Fitting a helical minibinder to a DUF985 protein

How can a small helical protein cover exposed aromatic rings and prolines when charged side chains lie all around them? That is the problem posed by this site on a bacterial DUF985 domain-containing protein. Covering nonpolar surface is generally favorable, but polar groups stripped of water need new partners.

Target sequence: MTATDVIQALQLAPHPEGGWYREIYRSTDRVQRGSESRSATTAIYYLLEQGQLSRWHVVDADEIWHFYSGAPLELLAYDPESRQLNRHLLHAGTAEARPVGVIPSGVWQAARSLGEYSLVGCTVSPGFEFSGFKFTADLPDHRAHFVGELSQYAALL

Starting binder, with 65 residues and two helices: GITEAEYRAIFARYQALAKRVDAMANAGLDGPDNPEYQKLFAEFMEVFKKNRDASRILMLQLEAQ

Modelled complex:
Amino acid sequence: MTATDVIQALQLAPHPEGGWYREIYRSTDRVQRGSESRSATTAIYYLLEQGQLSRWHVVDADEIWHFYSGAPLELLAYDPESRQLNRHLLHAGTAEARPVGVIPSGVWQAARSLGEYSLVGCTVSPGFEFSGFKFTADLPDHRAHFVGELSQYAALL
Amino acid sequence: GITEAEYRAIFARYQALAKRVDAMANAGLDGPDNPEYQKLFAEFMEVFKKNRDASRILMLQLEAQ
Repeated sequence: MTATDVIQALQLAPHPEGGWYREIYRSTDRVQRGSESRSATTAIYYLLEQGQLSRWHVVDADEIWHFYSGAPLELLAYDPESRQLNRHLLHAGTAEARPVGVIPSGVWQAARSLGEYSLVGCTVSPGFEFSGFKFTADLPDHRAHFVGELSQYAALL
Repeated sequence: GITEAEYRAIFARYQALAKRVDAMANAGLDGPDNPEYQKLFAEFMEVFKKNRDASRILMLQLEAQ
């Protein structure tokens, strides 16, 4: 099964960041975050082809990646407070890989497929809003991290 | 390259459009048959890509130092 077959079968559209997606759920339940009201949760299908990137970014909500099919997906997680970098290899459950990766709110993340394509689900709680998404290059202190702990992964900027 | 003023303008427009897209989605006005939303989202996608490219140019300047 090719990436094109999956894109067509799941009716995926181009994602503004790169890759292909479709929102499959947006809860009508609302949760409060201080003075802000948000959907309780959103979920998408997300597909990255070889050479496409989910570039270094941060979301203001918890994000859970669920591996569905294709090649392994490399999901990088970097906590700018602790300066701890973790690499998640998402694939069918094996000794070396797990199907689920959790990126807590405020943790920087990036991803790429390690083969022809990877299909995942992404669940965001509280629900995803574009106003809550930033590329790390938009953050005032980002440079120190990319000359330091993230230097080997600067290519995903 | 890109100037700091050009970057700030792109980022500000990105933020403004993002808020409008989110507001329509939260009001249930983000359907494929709503031409106002579809026009807004197309503008947003264009500016989102410009902001992504601007952010990347700034990070390449980091690598050059």

All structures and binding outcomes here come from computational prediction, not from measurement. Replacements are always in the binder, and each mutant is built from and compared with the incumbent, the best design so far.

1. Problem: What follows from D22N, in helix 1? Solution: It is predicted to be severely damaging. Asp22 lies against target Glu129 and Phe130, hydrogen bonding to the backbone of Phe130 and Ser131 and to the Ser131 side chain. The mutant has no reliable pose. Asparagine removes a like charge near Glu129 but turns an acceptor oxygen into a donor group, so those bonds probably need the carboxylate.

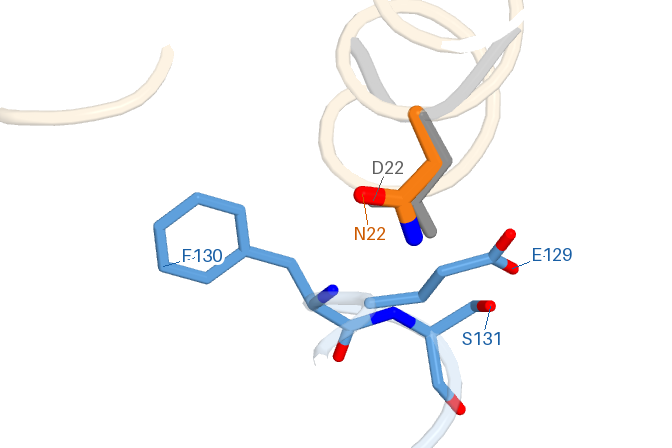
D22N, overlaid on the earlier design's pose beside target Glu129, Phe130 and Ser131, with the old side chain gray, the new one orange and target residues blue. Dashes in these pictures mark polar contacts in a single prediction; the text goes by what most predictions agree on, which may be fewer bonds.

2. Problem: How does helix 2 respond to F44Y with M59W? Solution: The pair is predicted to destabilize the complex greatly. Tyr44 keeps phenylalanine's contact with target Phe130 and adds Pro16. Trp59 extends beyond methionine's partner, target Leu157, to Arg143 and Phe146. The added contacts do not explain the loss; an awkwardly buried hydroxyl or an oversized indole might.

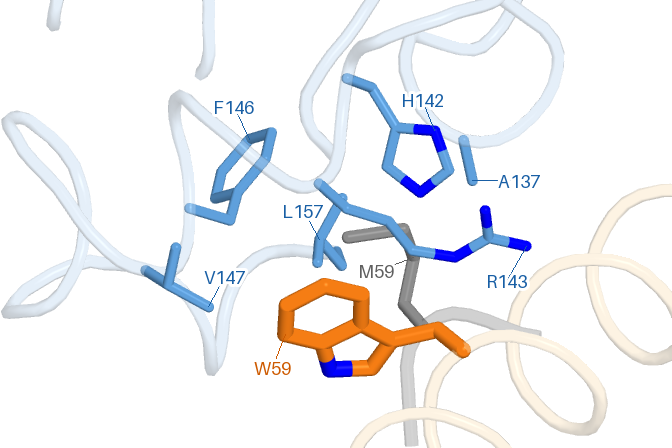
M59W near target Arg143, Phe146 and Leu157.

3. Problem: What of Y7W in helix 1 with R52Y in helix 2? Solution: This mutant is predicted to be damaging. Trp7 rests against target Asp138 without tyrosine's hydrogen bond. Tyr52 retains arginine's packing on target Arg55 and Phe135, removes a like charge, and hydrogen bonds to Arg55 and the Leu157 backbone. Since that looks helpful, the lost bond at position 7 is a plausible, unproven cause.

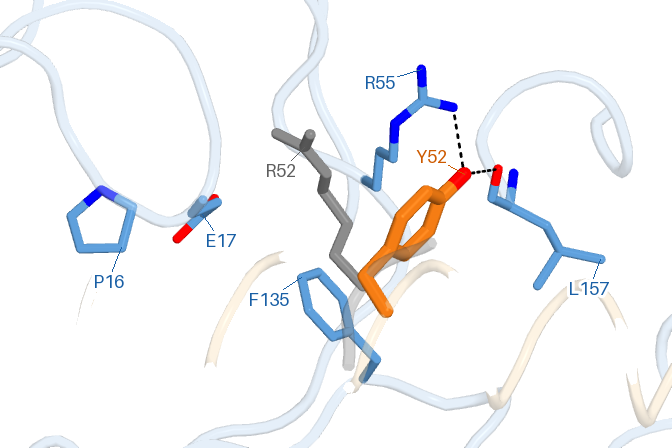
R52Y among target Arg55, Phe135 and Leu157.

4. Problem: Where do F48H and L62F, both in helix 2, lead? Solution: Together they are predicted to destabilize the complex. Phe48 covers target Pro16, Glu17, Phe130, Phe133 and Phe135. His48 gains a hydrogen bond to the Pro16 backbone but leaves Glu17 and Phe130. Phe62 leans on target Arg143, which leucine only grazes. A polar ring probably suits the largely nonpolar patch less well.

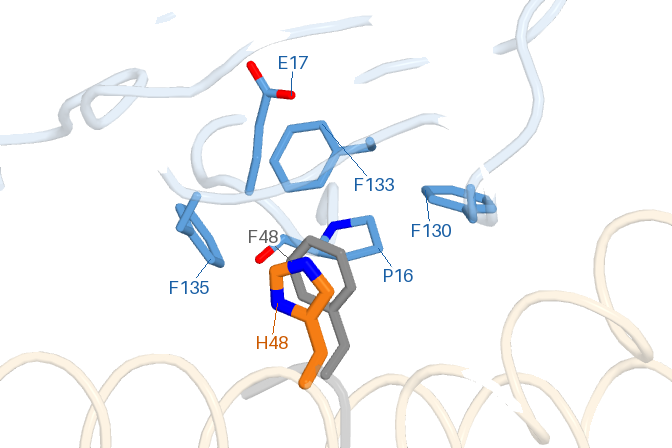
F48H with target Pro16, Glu17, Phe130, Phe133 and Phe135.

5. Problem: How does F48L fare alongside N51G, a helical turn away? Solution: The combination is predicted to be damaging. Leu48 retains only target Pro16 and Phe135, and Gly51 gives up asparagine's hydrogen bond to target Asp138. Reduced coverage of the aromatic patch and glycine's poor helix propensity could both contribute.

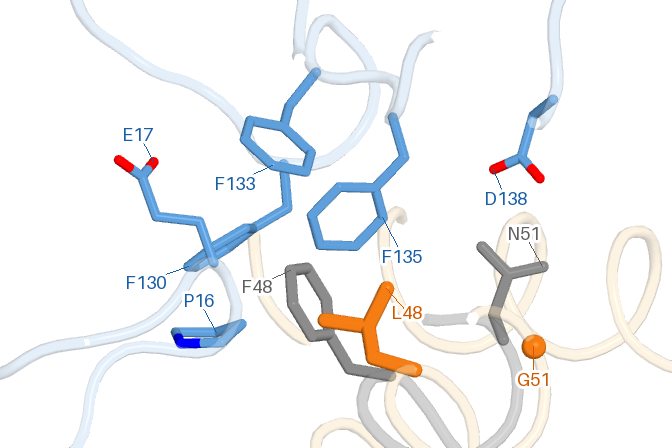
F48L and N51G near target Pro16, Phe133, Phe135 and Asp138.

6. Problem: What happens with A25L in helix 1 and K49Q in helix 2? Solution: The pair is predicted to be advantageous and becomes the incumbent. Ala25 scarcely reaches target Arg26, whereas Leu25 packs against both Arg26 and Phe130. Gln49 merely brushes target Pro16, where lysine has no lasting contact, and binder Asn26 loses its hydrogen bond to target Arg30. Leucine's added nonpolar coverage is the likelier benefit, though it is not tested alone.

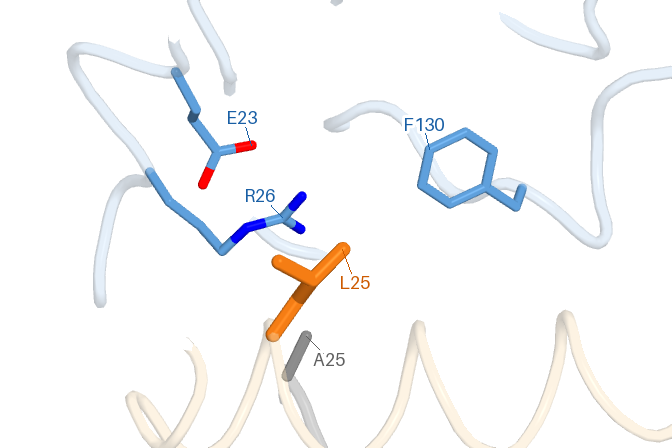
A25L beside target Arg26 and Phe130.

7. Problem: What is the effect of F48Y with E63S, both in helix 2? Solution: The mutant is predicted to destabilize the complex. Tyr48 meets the same target residues as Phe48 in the incumbent: Pro16, Glu17, Phe133 and Phe135. Ser63, like glutamate, only skims target Arg143. The contacts offer no explanation, but burying an unpaired hydroxyl could be costly.

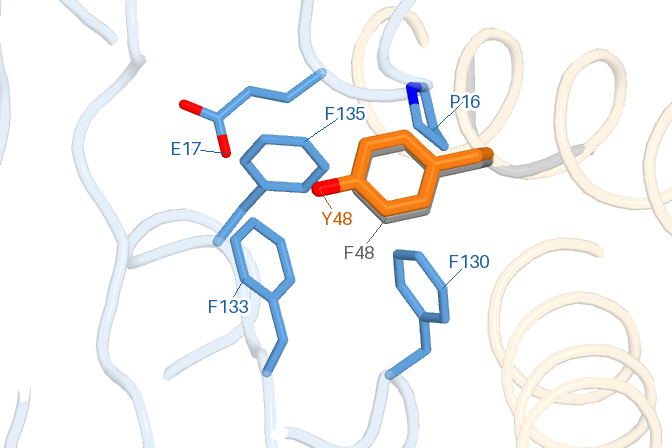
F48Y facing target Pro16, Glu17, Phe133 and Phe135.

8. Problem: And F11Y in helix 1 with E63A in helix 2? Solution: These replacements are predicted to be tolerated, leaving the incumbent in place. Either ring at position 11 rests on target Asp138, and position 63 stays marginal to target Arg143. Binder Arg52 gains a hydrogen bond to the target's Glu17 backbone. Glu63 appears dispensable, which adds suspicion to Tyr48 in the previous mutant.

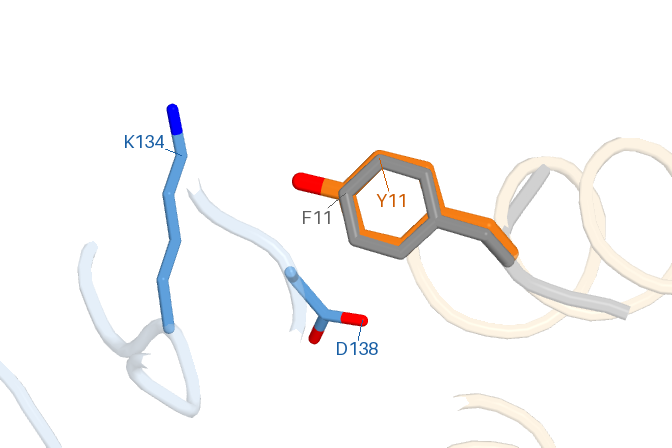
F11Y next to target Lys134 and Asp138.

9. Problem: What comes of D22S in helix 1 with R56K in helix 2? Solution: The pair is predicted to be highly damaging. No dependable pose emerges. Lysine preserves the positive charge near target Arg55, while serine is shorter than aspartate and neutral. Given D22N, disrupted bonding to target Phe130 and Ser131 is the likelier cause.

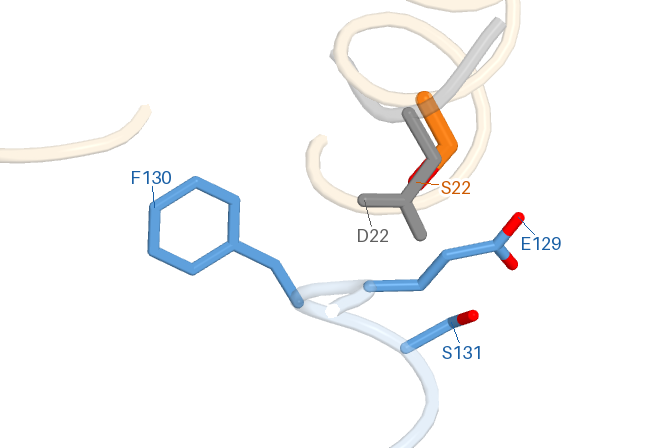
D22S, overlaid on the earlier design's pose, with target Glu129, Phe130 and Ser131.

10. Problem: How does the binder take D22E together with F41Y, in helix 2? Solution: This mutant is predicted to destabilize the complex severely. Its placement is uncertain, so new contacts cannot be read. Phe41 in the incumbent touches target Pro16 and Phe130, and tyrosine keeps that ring. Glutamate keeps aspartate's charge but adds a methylene, suggesting that position 22 needs the right reach too, although Tyr41 is not excluded here.

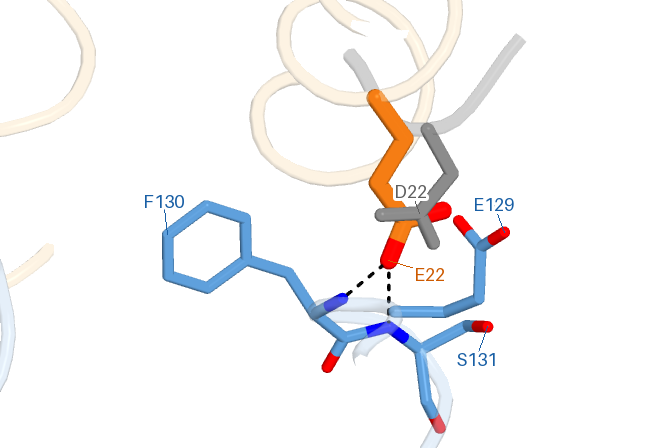
D22E at target Glu129, Phe130 and Ser131.

11. Problem: What results from Y7S in helix 1 and R56F in helix 2? Solution: They are predicted to be very damaging. Ser7 loses steady contact with the target, including tyrosine's hydrogen bond to Asp138. Phe56 removes a like charge near target Arg55 and packs on Leu157, and binder Ser55 gains a bond to Asp138. As with Y7W, losing Tyr7 may be responsible, but neither mutant isolates it.

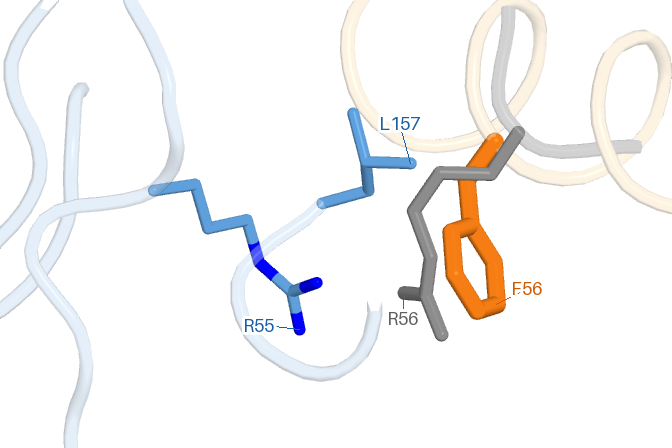
R56F near target Arg55 and Leu157.

12. Problem: What does L25P do, late in helix 1? Solution: Proline is predicted to destabilize the complex greatly. Leucine's packing on target Arg26 and Phe130 disappears, as do binder Asn26's hydrogen bonds to target Arg26 and Glu129. Lacking a backbone NH, proline probably distorts the helix as well as uncovering the target.

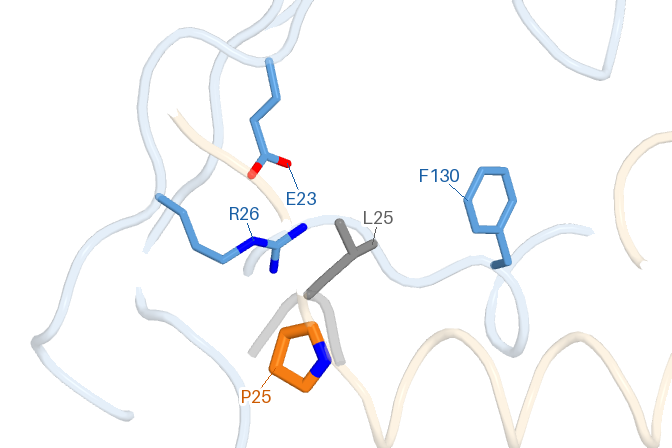
L25P opposite target Arg26 and Phe130.

13. Problem: How does M59A, in helix 2, compare? Solution: It is predicted to stabilize the complex and is carried forward. Alanine still touches target Leu157. Binder Tyr7 now reaches target Ala137, and Ser55 packs on Phe135 and bonds to the Ala137 backbone, while Asn51's bond to Asp138 and some packing on Pro14 and Pro16 are lost. A small side chain may let the helix settle better, consistent with the poor result for the Trp59 mutant.

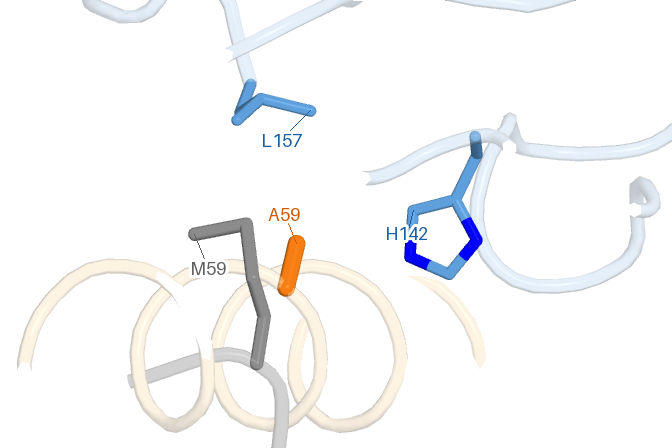
M59A beside target His142 and Leu157.

14. Problem: What about F41Y with N51Y, both in helix 2? Solution: This pair is predicted to be advantageous and becomes the new incumbent. Tyr41 keeps target Pro16 and trades Phe130 packing for a hydrogen bond to Tyr21. Where Asn51 hardly touches target Phe135, Tyr51 packs against it and bonds to its backbone. Binder Phe44 and Met45 regain target Pro16 and Pro14, respectively, though Tyr14 and Ser55 lose backbone bonds to target Phe133 and Ala137. Both new hydroxyls find partners, so either tyrosine may help. The result also points to Glu22 as the problem in mutant 10.

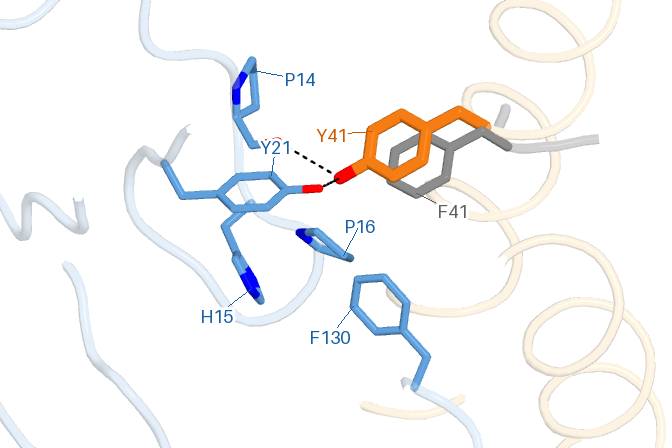
F41Y with target Pro16, Tyr21 and Phe130.

15. Problem: What changes with Y14F, in helix 1? Solution: The replacement is predicted to be tolerated, without displacing the incumbent. Tyrosine's hydrogen bond to the target's Phe130 backbone goes, and phenylalanine only grazes Phe130 and Phe133. That bond apparently contributes little by this stage.

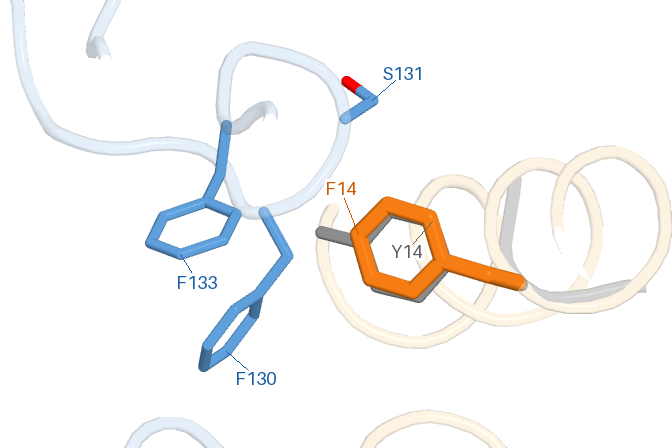
Y14F near target Phe130, Ser131 and Phe133.

16. Problem: And Y14V at the same position? Solution: Valine is also predicted to be tolerated, and the incumbent stays. Val14 loses the Phe130 backbone bond and has no persistent target contact, while binder Arg52 gains a bond to the target's Glu17 backbone. Neither hydroxyl nor ring seems essential here.

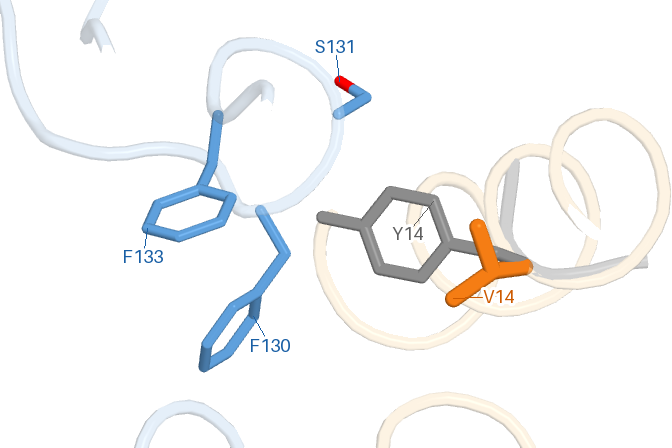
Y14V across from target Phe130, Ser131 and Phe133.

17. Problem: What is the outcome of L58I, in helix 2? Solution: It is predicted to leave the complex about as stable, so Leu58 stays. Leucine packs on target Ala137 and Asp138; isoleucine keeps Ala137, and its backbone hydrogen bonds to target Arg143. This edge of the site seems to accept either branching pattern.

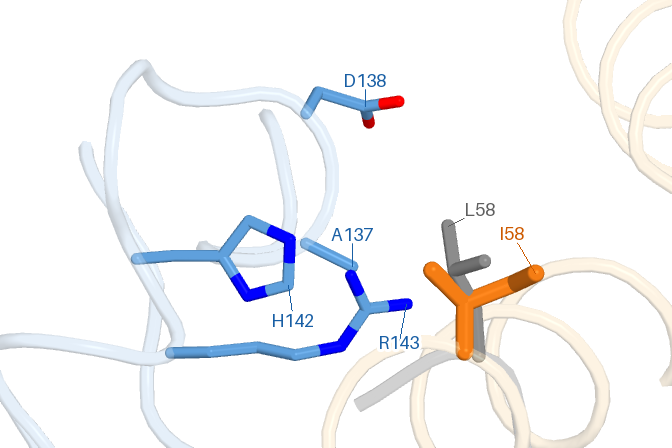
L58I among target Ala137, Asp138 and Arg143.

18. Problem: What follows from A18T in helix 1 with M45Q in helix 2? Solution: The pair is predicted to be damaging and is not kept. Thr18 retains alanine's contacts with target Phe130 and Ser131, but binder Gln15 loses its bond to the Ser131 backbone. Gln45 exchanges methionine's packing on target Pro14, His15 and Pro16 for a hydrogen bond to the Pro14 backbone. Lost nonpolar coverage, crowding by threonine, or both could be responsible.

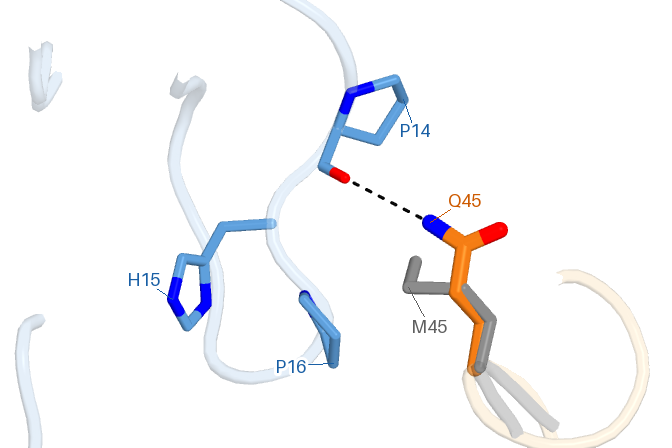
M45Q alongside target Pro14, His15 and Pro16.

The best design is mutant 14, carrying A25L, F41Y, K49Q, N51Y and M59A. It is predicted to be far more favorable than the start, with a confidently modelled interface.

Final sequence: GITEAEYRAIFARYQALAKRVDAMLNAGLDGPDNPEYQKLYAEFMEVFQKYRDASRILALQLEAQ

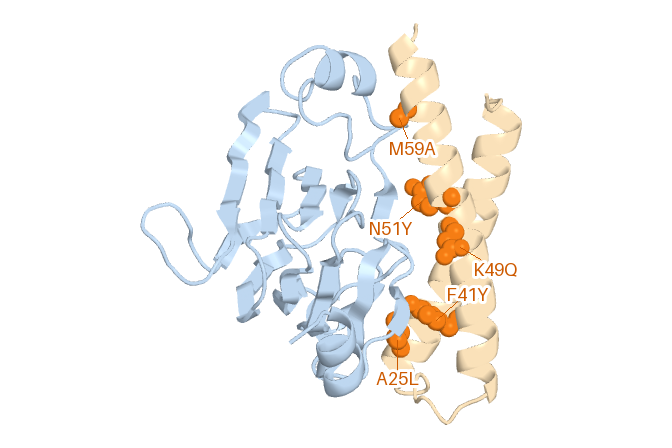
The whole final complex, with the target pale blue, the binder pale orange and side chains that differ from the start as orange spheres.

What does this target want? The predictions favor aspartate at binder position 22, bonding to the target's Phe130–Ser131 loop despite nearby Glu129. Around it, binder Ala18, Val21, Leu25 and Phe44 give nonpolar cover to target Phe130. Binder Met45 lies along target Pro14 to Pro16, and Phe48 spans Pro16, Phe133 and Phe135. Tyrosines are favored where their hydroxyls have partners: binder Tyr7 with target Asp138, Tyr41 with Tyr21, and Tyr51 with the Phe135 backbone. Several of these preferences rest on paired replacements. Position 59 does best small, while positions 11, 14, 58 and 63 appear to have some latitude.

The predictions argue against altering Asp22, putting proline at 25 and, less certainly, replacing Tyr7 or Phe48, adding bulk at 59, or making 18, 44 and 45 more polar. Extra contacts or relief of a like charge do not by themselves ensure a better predicted complex.